Substitutions in an antibody Fv directed at a Bacillales helix-hairpin-helix domain-containing protein

Target sequence: MNNLIDKMTFKNLLATTTREKEDSYVVNELFNRYPSVQEVLDVTEEELMQIKGIGSVKAKQIIAALQLARTNPCPSEDRFIIRSPEDV

Starting Fv: VH: EVQLVESGGGLVQPGGSLRLSCAASGYTFSDYYIHWVRQAPGKGLEWVGMINIPTGTIRFNPNFKDRFTISADTSKNTAYLQMNSLRAEDTAVYYCATGRGLRHPPAYWGQGTLVTVSS VL: DIQMTQSPSSLSASVGDRVTITCKSSQSIYILNRGKDALAWYQQKPGKAPKLLIYWASTLQSGVPSRFSGSGSGTDFTLTISSLQPEDFATYYCQQTYGLLWTFGQGTKVEIK

Structure prediction before any mutation:
Amino acid sequence: MNNLIDKMTFKNLLATTTREKEDSYVVNELFNRYPSVQEVLDVTEEELMQIKGIGSVKAKQIIAALQLARTNPCPSEDRFIIRSPEDV
Amino acid sequence: EVQLVESGGGLVQPGGSLRLSCAASGYTFSDYYIHWVRQAPGKGLEWVGMINIPTGTIRFNPNFKDRFTISADTSKNTAYLQMNSLRAEDTAVYYCATGRGLRHPPAYWGQGTLVTVSS
Amino acid sequence: DIQMTQSPSSLSASVGDRVTITCKSSQSIYILNRGKDALAWYQQKPGKAPKLLIYWASTLQSGVPSRFSGSGSGTDFTLTISSLQPEDFATYYCQQTYGLLWTFGQGTKVEIK
């Protein structure tokens, strides 16, 4: 599930959808605290707001982006697939 | 197969310090969270805190404020609970437990170690 | 902090009875991106560590008998034992794993009638 390629793809998508740069402190700190895709998907708004630079608006943006990412895999060679063994 | 063994409990005077150890075996220690949970005699369960072994990130119950700390030594597959400025109300059985993932409650528990804080 | 309130605090039942225990959280514990509530149930017998029965409100832990089930959502949760067995006389705790501080309910003791 959480190989380097899948993690980097997920990180890029999250940064793009939340209007953050891939190398931003916010994106890096998120993945430092929650180093797997599966853990990031389980994060709450309150936990996100523990990260410096994430207020309520940004936390809601991140949660919404995560919601959209988990609902459908993308079926194109330039698309990204997000999967979790704990998804039903 | 998965085993967690707590040690270091005992009798200590109020204001004293004690370090509990949680020795883990039978799984990859560095992939899991370690939790500490306590239970005062005849009372319910109280979460003390957790350490994410992969990242070293600690989260703990603010009721213990600056008195308790959680750490781990991955070379020894051991987690620690350092307890300082102990009070009578800290008398409890202390359990360590392990689980995978941020939201997963711990499924594997040690036997517990009794800490008694008394004059 | 999220408070977890169990009902009843104790009950008496006979082998074969259907037993229902409720747990109410002081706020929603729903994890949006998981689509599930961050609620667990434990069984504890005297002198023993707690045993995990259910997580994600309704997912049965491996090795737990199918007579145990969990239901509910949002703030209201139920543990059901469909046909009580002699080994089920114990204290049961709910736990939320949503907040920054994890909390347990006060416990429900299930005793022989």

The site on this helix-hairpin-helix protein comprised an acidic stretch (Glu39, Asp42, Glu46, Glu47), a loop bearing Tyr34 and Pro35, and a helix bearing Leu66, Gln67 and Arg70. Binder residues are prefixed H: (heavy) or L: (light), target residues have no prefix, and numbering is sequential along each chain. All structures, gains, losses and ties were computed rather than measured. Each trial modified the best design so far, termed the parent sequence.

Trial 1 combined H:Asn52→Trp, at a residue grazing Arg33 and Glu39, with L:Lys36→Leu, at one lacking stable contact. When these were introduced, predicted binding weakened greatly. No reliable binding arrangement emerged, possibly because tryptophan was too bulky so near the target.

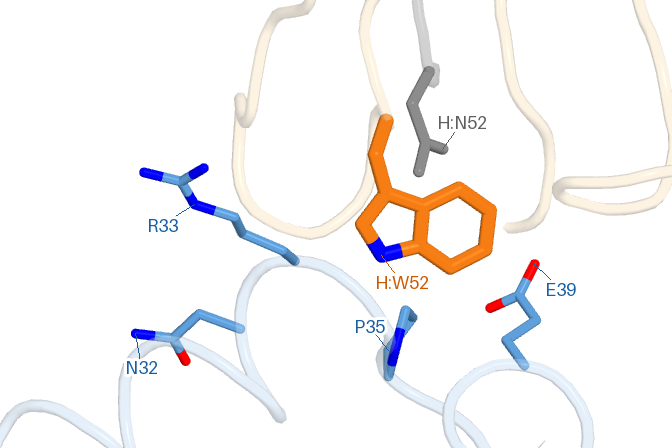
H:Asn52→Trp beside Arg33, Pro35 and Glu39, with the old side chain gray, the new one orange and target residues blue. Only one of the repeated predictions is pictured each time, with dashes for its possible hydrogen bonds; the text goes by what most predictions agree on, which may be fewer bonds.

Trial 2 made L:Leu32→Tyr and L:Tyr98→Asp, replacing residues that rested against Gln67 and Thr44, respectively. The variant was a weaker predicted binder than the parent sequence. L:Tyr32 still met Gln67, but L:Asp98 only brushed Thr44 and Glu47, and L:Asn33 traded its hydrogen bond to the Gln67 backbone for one to that of Val43. Exchanging an aromatic ring for a negative charge near Glu47 may have been costly.

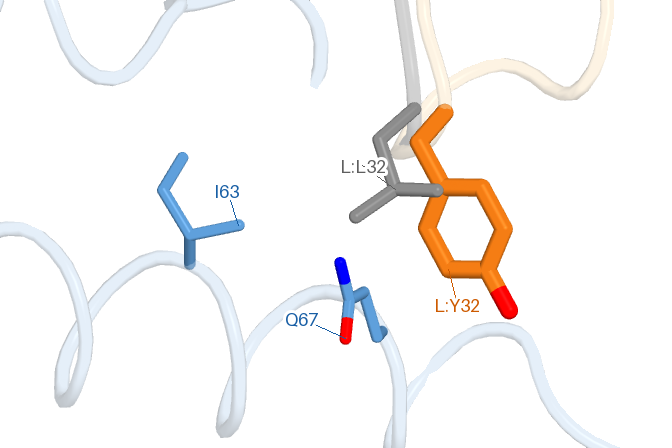
L:Leu32→Tyr with Ile63 and Gln67.

Trial 3 paired L:Ile31→Tyr, at a residue lying against Asp42, with L:Lys36→Gln, at one without lasting contact. The computed outcome was looser binding. The tyrosine hydrogen-bonded to the backbones of Leu41, Asp42 and Val43, but the Fv shifted, L:Asn33 lost its bond to Gln67, and L:Arg34 approached the similarly charged Arg70. These disturbances apparently outweighed the added bonds.

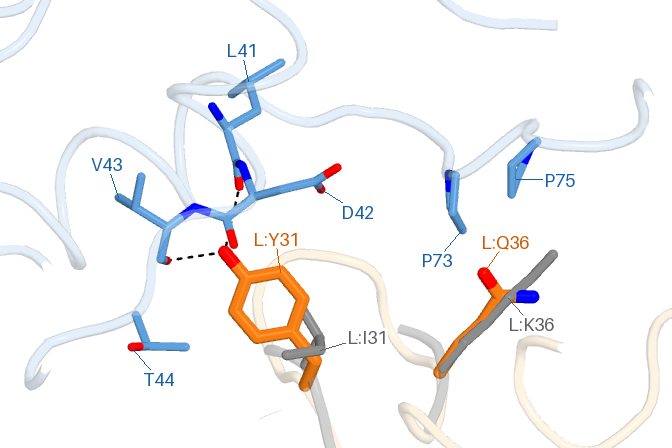
L:Ile31→Tyr and L:Lys36→Gln with Leu41 through Thr44, the old binder overlaid on the new pose.

Trial 4 introduced H:Arg103→Val and L:Gly99→Arg. H:Arg103 had lain against Asp42, hydrogen-bonded to its backbone and formed a salt bridge with Glu47, which L:Gly99 scarcely reached. With both substitutions, modelled binding fell sharply, and the Fv could not be placed reliably. Valine can make neither polar interaction, and an arginine added elsewhere seemingly did not compensate.

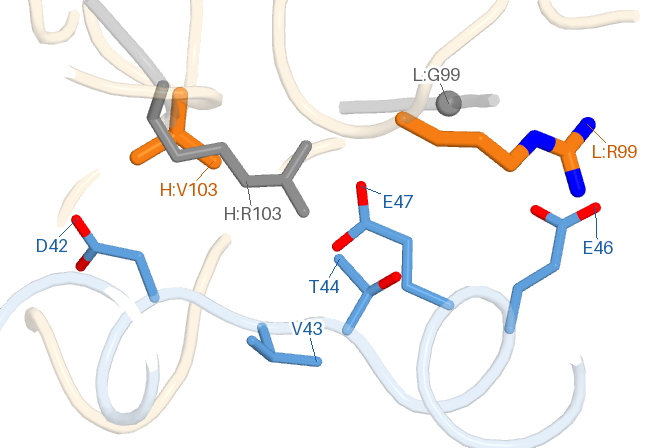
H:Arg103→Val and L:Gly99→Arg with Asp42, Glu46 and Glu47, the variant overlaid on the earlier pose.

Trial 5 tested H:Arg59→Gly, removing another salt bridge to Glu47, and H:Leu102→Met, at a residue nestled against Tyr34, Asp42 and Val43. This variant was predicted to be weaker than the parent sequence. Its geometry was uncertain, although losing a positive charge opposite an acidic surface was a plausible cause.

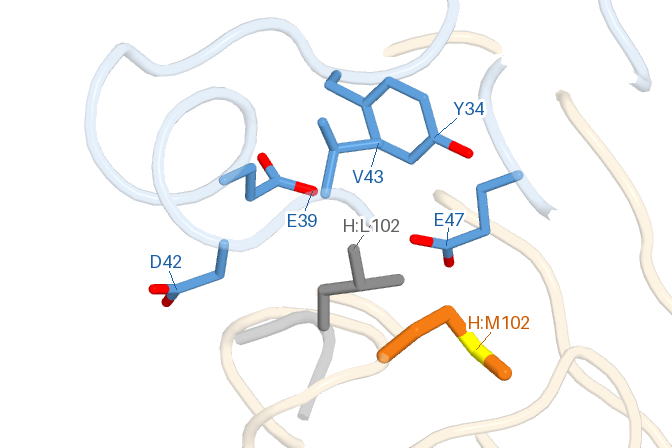
H:Leu102→Met among Tyr34, Glu39, Asp42 and Val43.

Trial 6 combined H:Asn52→Ala, H:Tyr108→Arg and L:Trp102→Arg. The asparagine had grazed Arg33 and Glu39, and neither aromatic residue had touched the target consistently. The prediction was far tighter binding, and all three substitutions were carried forward.

The new side chains made little contact: H:Ala52 brushed Glu39, H:Arg108 brushed Pro85 and Val88, and L:Arg102 had no stable partner. The Fv had moved, however. H:Arg59 left Glu47 for a salt bridge with Glu39 and a hydrogen bond to the Arg33 backbone, L:Gln27 gained a hydrogen bond to Glu46, and H:Leu102 left Val43. A smaller residue at H:52 and added positive charge may have allowed better seating on the acidic surface, but no single substitution could be credited.

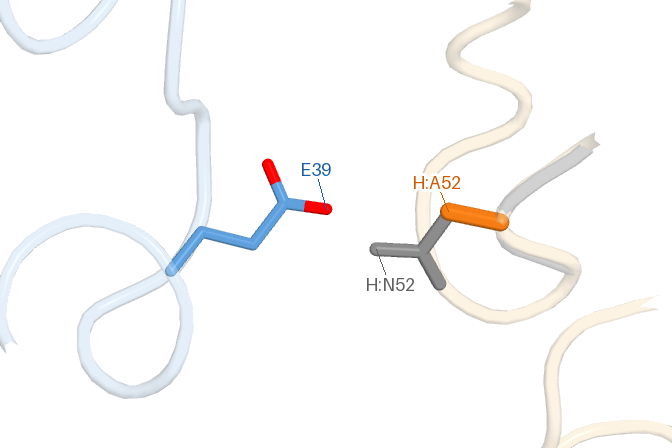
H:Asn52→Ala beside Glu39, the old binder overlaid on the new pose.

Trial 7 made L:Asn33→Ala and L:Gly99→Ser. In the new parent sequence, the asparagine hydrogen-bonded to the Leu41 and Val43 backbones and touched Ile63, while the glycine grazed Glu47. When the pair was introduced, predicted binding improved, and both were retained. L:Ala33 lay against Ile63 and Leu66 and preserved a backbone hydrogen bond to Arg70, whereas L:Ser99 made no lasting contact. A methyl group probably suited this hydrophobic patch better than an amide, although the serine may have helped indirectly.

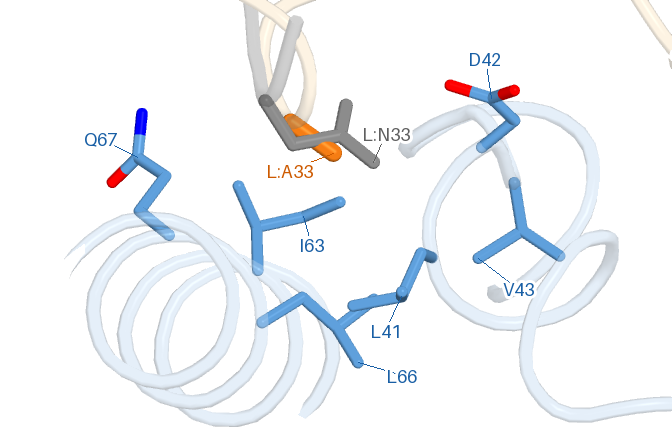
L:Asn33→Ala with Leu41, Val43, Ile63 and Leu66.

Trial 8 introduced H:Tyr33→Lys and H:Thr98→Lys. The tyrosine had pressed against and hydrogen-bonded to Glu39, and the threonine had just reached Val88. The variant was by far the weaker predicted binder, with no dependable placement. Although lysine can pair with glutamate, it may have been a poor replacement for the ring's packing, or been hard to accommodate at H:98.

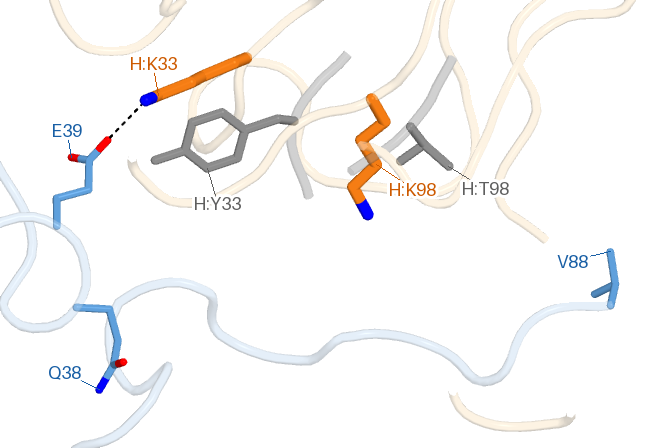
H:Tyr33→Lys and H:Thr98→Lys with Gln38, Glu39 and Val88.

Trial 9 joined H:Thr98→Met, near Val88, with H:Leu102→Lys and L:Ala33→Asp. The leucine had contacted Tyr34 and Glu39, and the alanine Ile63, Leu66 and Arg70. The computed result was much looser binding, without a well-defined complex. Placing charges at two nonpolar packing positions was a likely explanation.

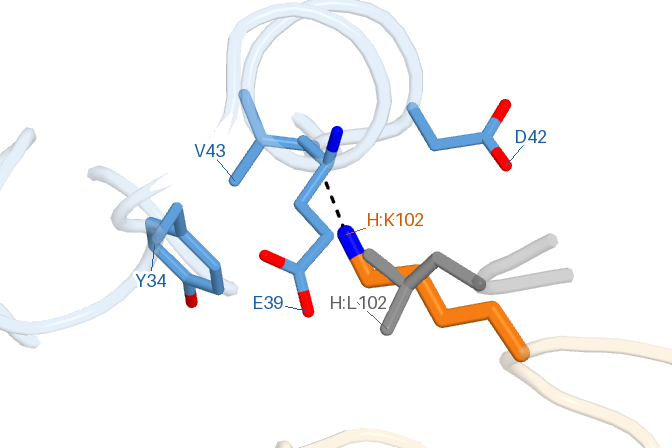
H:Leu102→Lys with Tyr34, Glu39, Asp42 and Val43.

Trial 10 comprised H:Gly99→Ser, H:Arg100→Lys and L:Arg34→Tyr. The glycine had no stable contact. H:Arg100 lay along Ser84 and Pro85, hydrogen-bonding to the Ser84 backbone and, through its own backbone, to Gln38. L:Arg34 formed a salt bridge with Asp42 while resting against Arg70. With these substitutions, predicted binding weakened greatly. H:Lys100 only skimmed Ile81, Ser84 and Glu86, and L:Tyr34 replaced the salt bridge with a hydrogen bond. H:Val2 reached Val88, but L:Ala33 left Ile63 and Leu66. Any of the losses could have contributed.

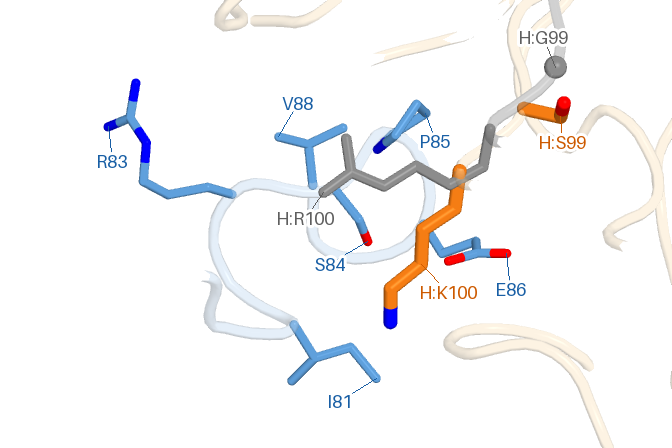
H:Arg100→Lys and H:Gly99→Ser with Ile81, Ser84, Pro85 and Glu86.

Trial 11 paired H:Arg100→Lys, at the Ser84 and Pro85 contact, with L:Ile31→Leu, at a residue now only grazing Asp42, Val43 and Thr44. The variant was predicted to be about as strong as the parent sequence, which was kept. H:Lys100 maintained the Gln38 bond and touched Ser84, and L:Leu31 brushed Thr44. H:Leu102 gained Asp42 while L:Ala33 lost Leu66. Both conservative changes seemed tolerated, suggesting that the lysine alone did not explain trial 10.

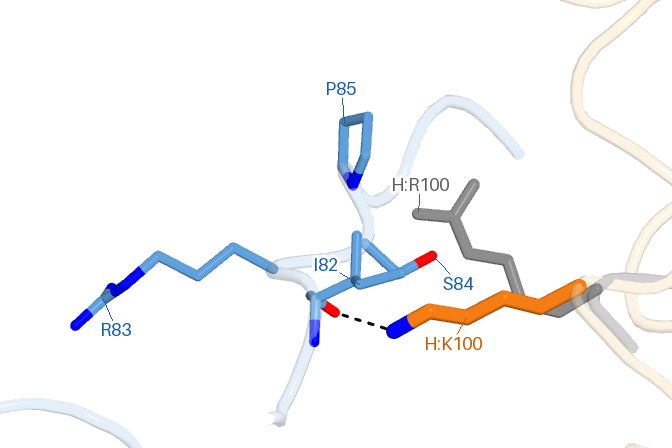
H:Arg100→Lys with Ile82 through Pro85.

Trial 12 combined H:Ala107→Met, at a residue just reaching Val88, with L:Arg34→Tyr, at the Asp42 salt bridge. The modelled outcome was far looser binding. The methionine found no stable partner, and the tyrosine hydrogen-bonded to Asp42 and touched Arg70. The Fv shifted, H:Leu102 replaced H:Arg103 in packing against Asp42, and L:Ala33 again left Ile63 and Leu66. Two large losses sharing L:Tyr34 suggested that the salt bridge outweighed any repulsion from Arg70, although this substitution was never tested alone.

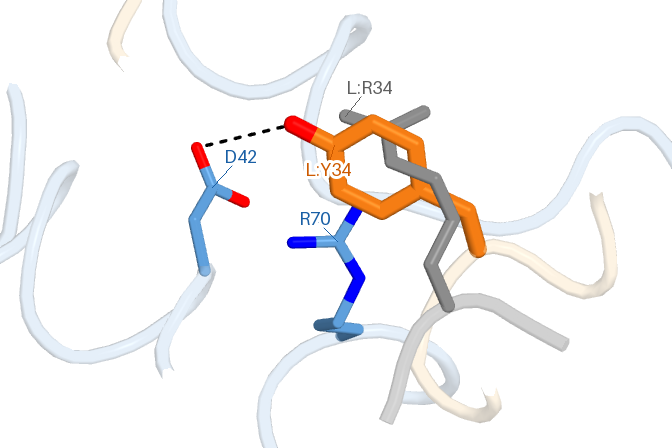
L:Arg34→Tyr with Asp42 and Arg70.

Trial 13 made H:Tyr33→Lys, H:Leu102→Ser and H:Arg103→Asn, replacing residues that together engaged Tyr34, Glu39, Asp42 and Glu47. Once these were introduced, predicted binding dropped steeply, and no trustworthy arrangement was found. The combined removal of two packing side chains and a salt bridge was probably responsible.

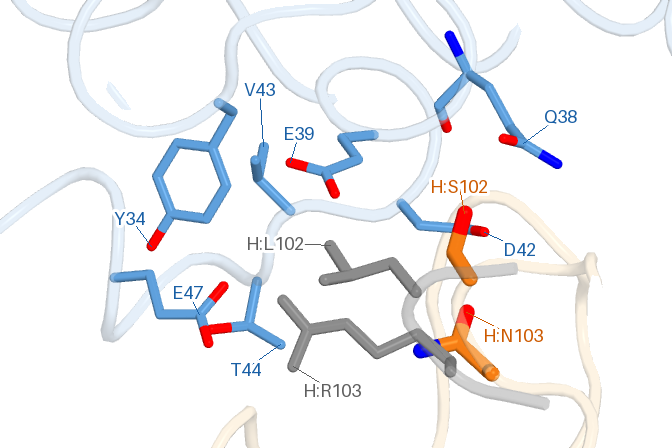
H:Arg103→Asn and H:Leu102→Ser with Tyr34, Glu39, Asp42 and Glu47, the variant overlaid on the earlier pose.

Trial 14 tested L:Gln27→Tyr, at the hydrogen bond to Glu46, and L:Ile31→Lys, at the light contact with Asp42 through Thr44. The variant was a much weaker predicted binder than the parent sequence. The tyrosine still bonded to Glu46, the lysine lay against Asp42 and bonded to its backbone, and L:Ala33 lost Leu66. These contacts did not explain so large a decline.

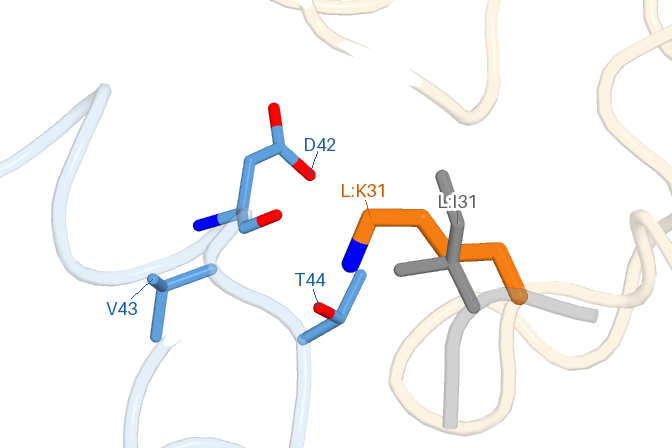
L:Ile31→Lys with Asp42, Val43 and Thr44.

Trial 15 introduced L:Leu32→Pro and L:Tyr98→His. The leucine had touched Ile63 and made a backbone hydrogen bond to Gln67, and the tyrosine had rested on Thr44. The calculation indicated far looser binding. L:Pro32 kept the Gln67 bond and L:His98 still met Thr44, but both L:Pro32 and L:Ala33 lost Ile63, and L:Gln27 lost its bond to Glu46. Proline's constrained backbone may have reshaped the loop carrying these contacts.

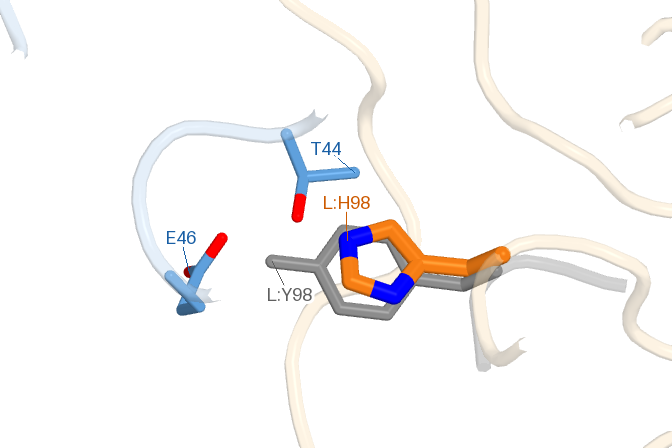
L:Tyr98→His with Thr44 and Glu46.

Trial 16 combined H:Arg59→Leu, at the link to Arg33 and Glu39, with L:Ala33→Gln, facing Ile63 and Leu66. With both in place, predicted binding weakened greatly, and the complex was poorly defined. Leucine cannot form the salt bridge, and glutamine may have been too large and polar for the hydrophobic patch.

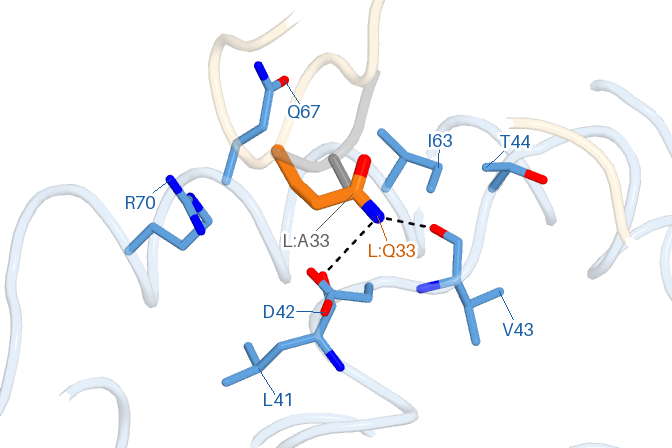
L:Ala33→Gln with Leu41, Ile63, Gln67 and Arg70.

The best design overall came from trial 7 and was predicted to bind far better than the starting Fv. It carried H:Asn52→Ala, H:Tyr108→Arg, L:Asn33→Ala, L:Gly99→Ser and L:Trp102→Arg.

Final Fv: VH: EVQLVESGGGLVQPGGSLRLSCAASGYTFSDYYIHWVRQAPGKGLEWVGMIAIPTGTIRFNPNFKDRFTISADTSKNTAYLQMNSLRAEDTAVYYCATGRGLRHPPARWGQGTLVTVSS VL: DIQMTQSPSSLSASVGDRVTITCKSSQSIYILARGKDALAWYQQKPGKAPKLLIYWASTLQSGVPSRFSGSGSGTDFTLTISSLQPEDFATYYCQQTYSLLRTFGQGTKVEIK

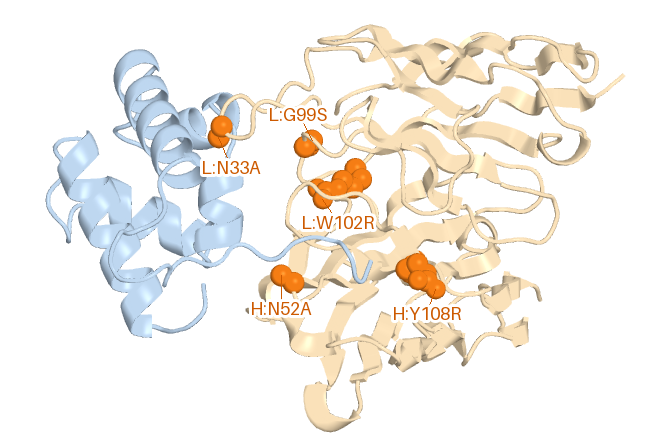
The whole final complex, with the target pale blue, the binder pale orange and side chains differing from the start as orange spheres.

The predictions favored arginines facing the target's acidic stretch: H:Arg59 at Glu39, H:Arg103 at Glu47 and the Asp42 backbone, and L:Arg34 at Asp42. Around them, they favored aromatic or aliphatic packing, with H:Tyr33 on Glu39, H:Leu102 on Tyr34 and L:Tyr98 on Thr44. The Ile63 and Leu66 patch was best served by nonpolar residues, leucine at L:32 and a small alanine at L:33, whose backbones bonded to Gln67 and Arg70. A small residue at H:52 and an aliphatic one at L:31 also appeared preferable, while H:100 accepted arginine or lysine. Further contacts came from L:Gln27 at Glu46, H:Thr55 at Pro35, and H:Tyr32 and H:Arg108 at Val88.

Because substitutions were always made in groups, these preferences remained inferences. The predictions disfavored removing the salt-bridging arginines, placing charges at packing positions, and adding bulk at H:52 or L:33. Extra hydrogen bonds did not by themselves signal improvement, and the favored design kept both its charge pairs and its hydrophobic packing intact.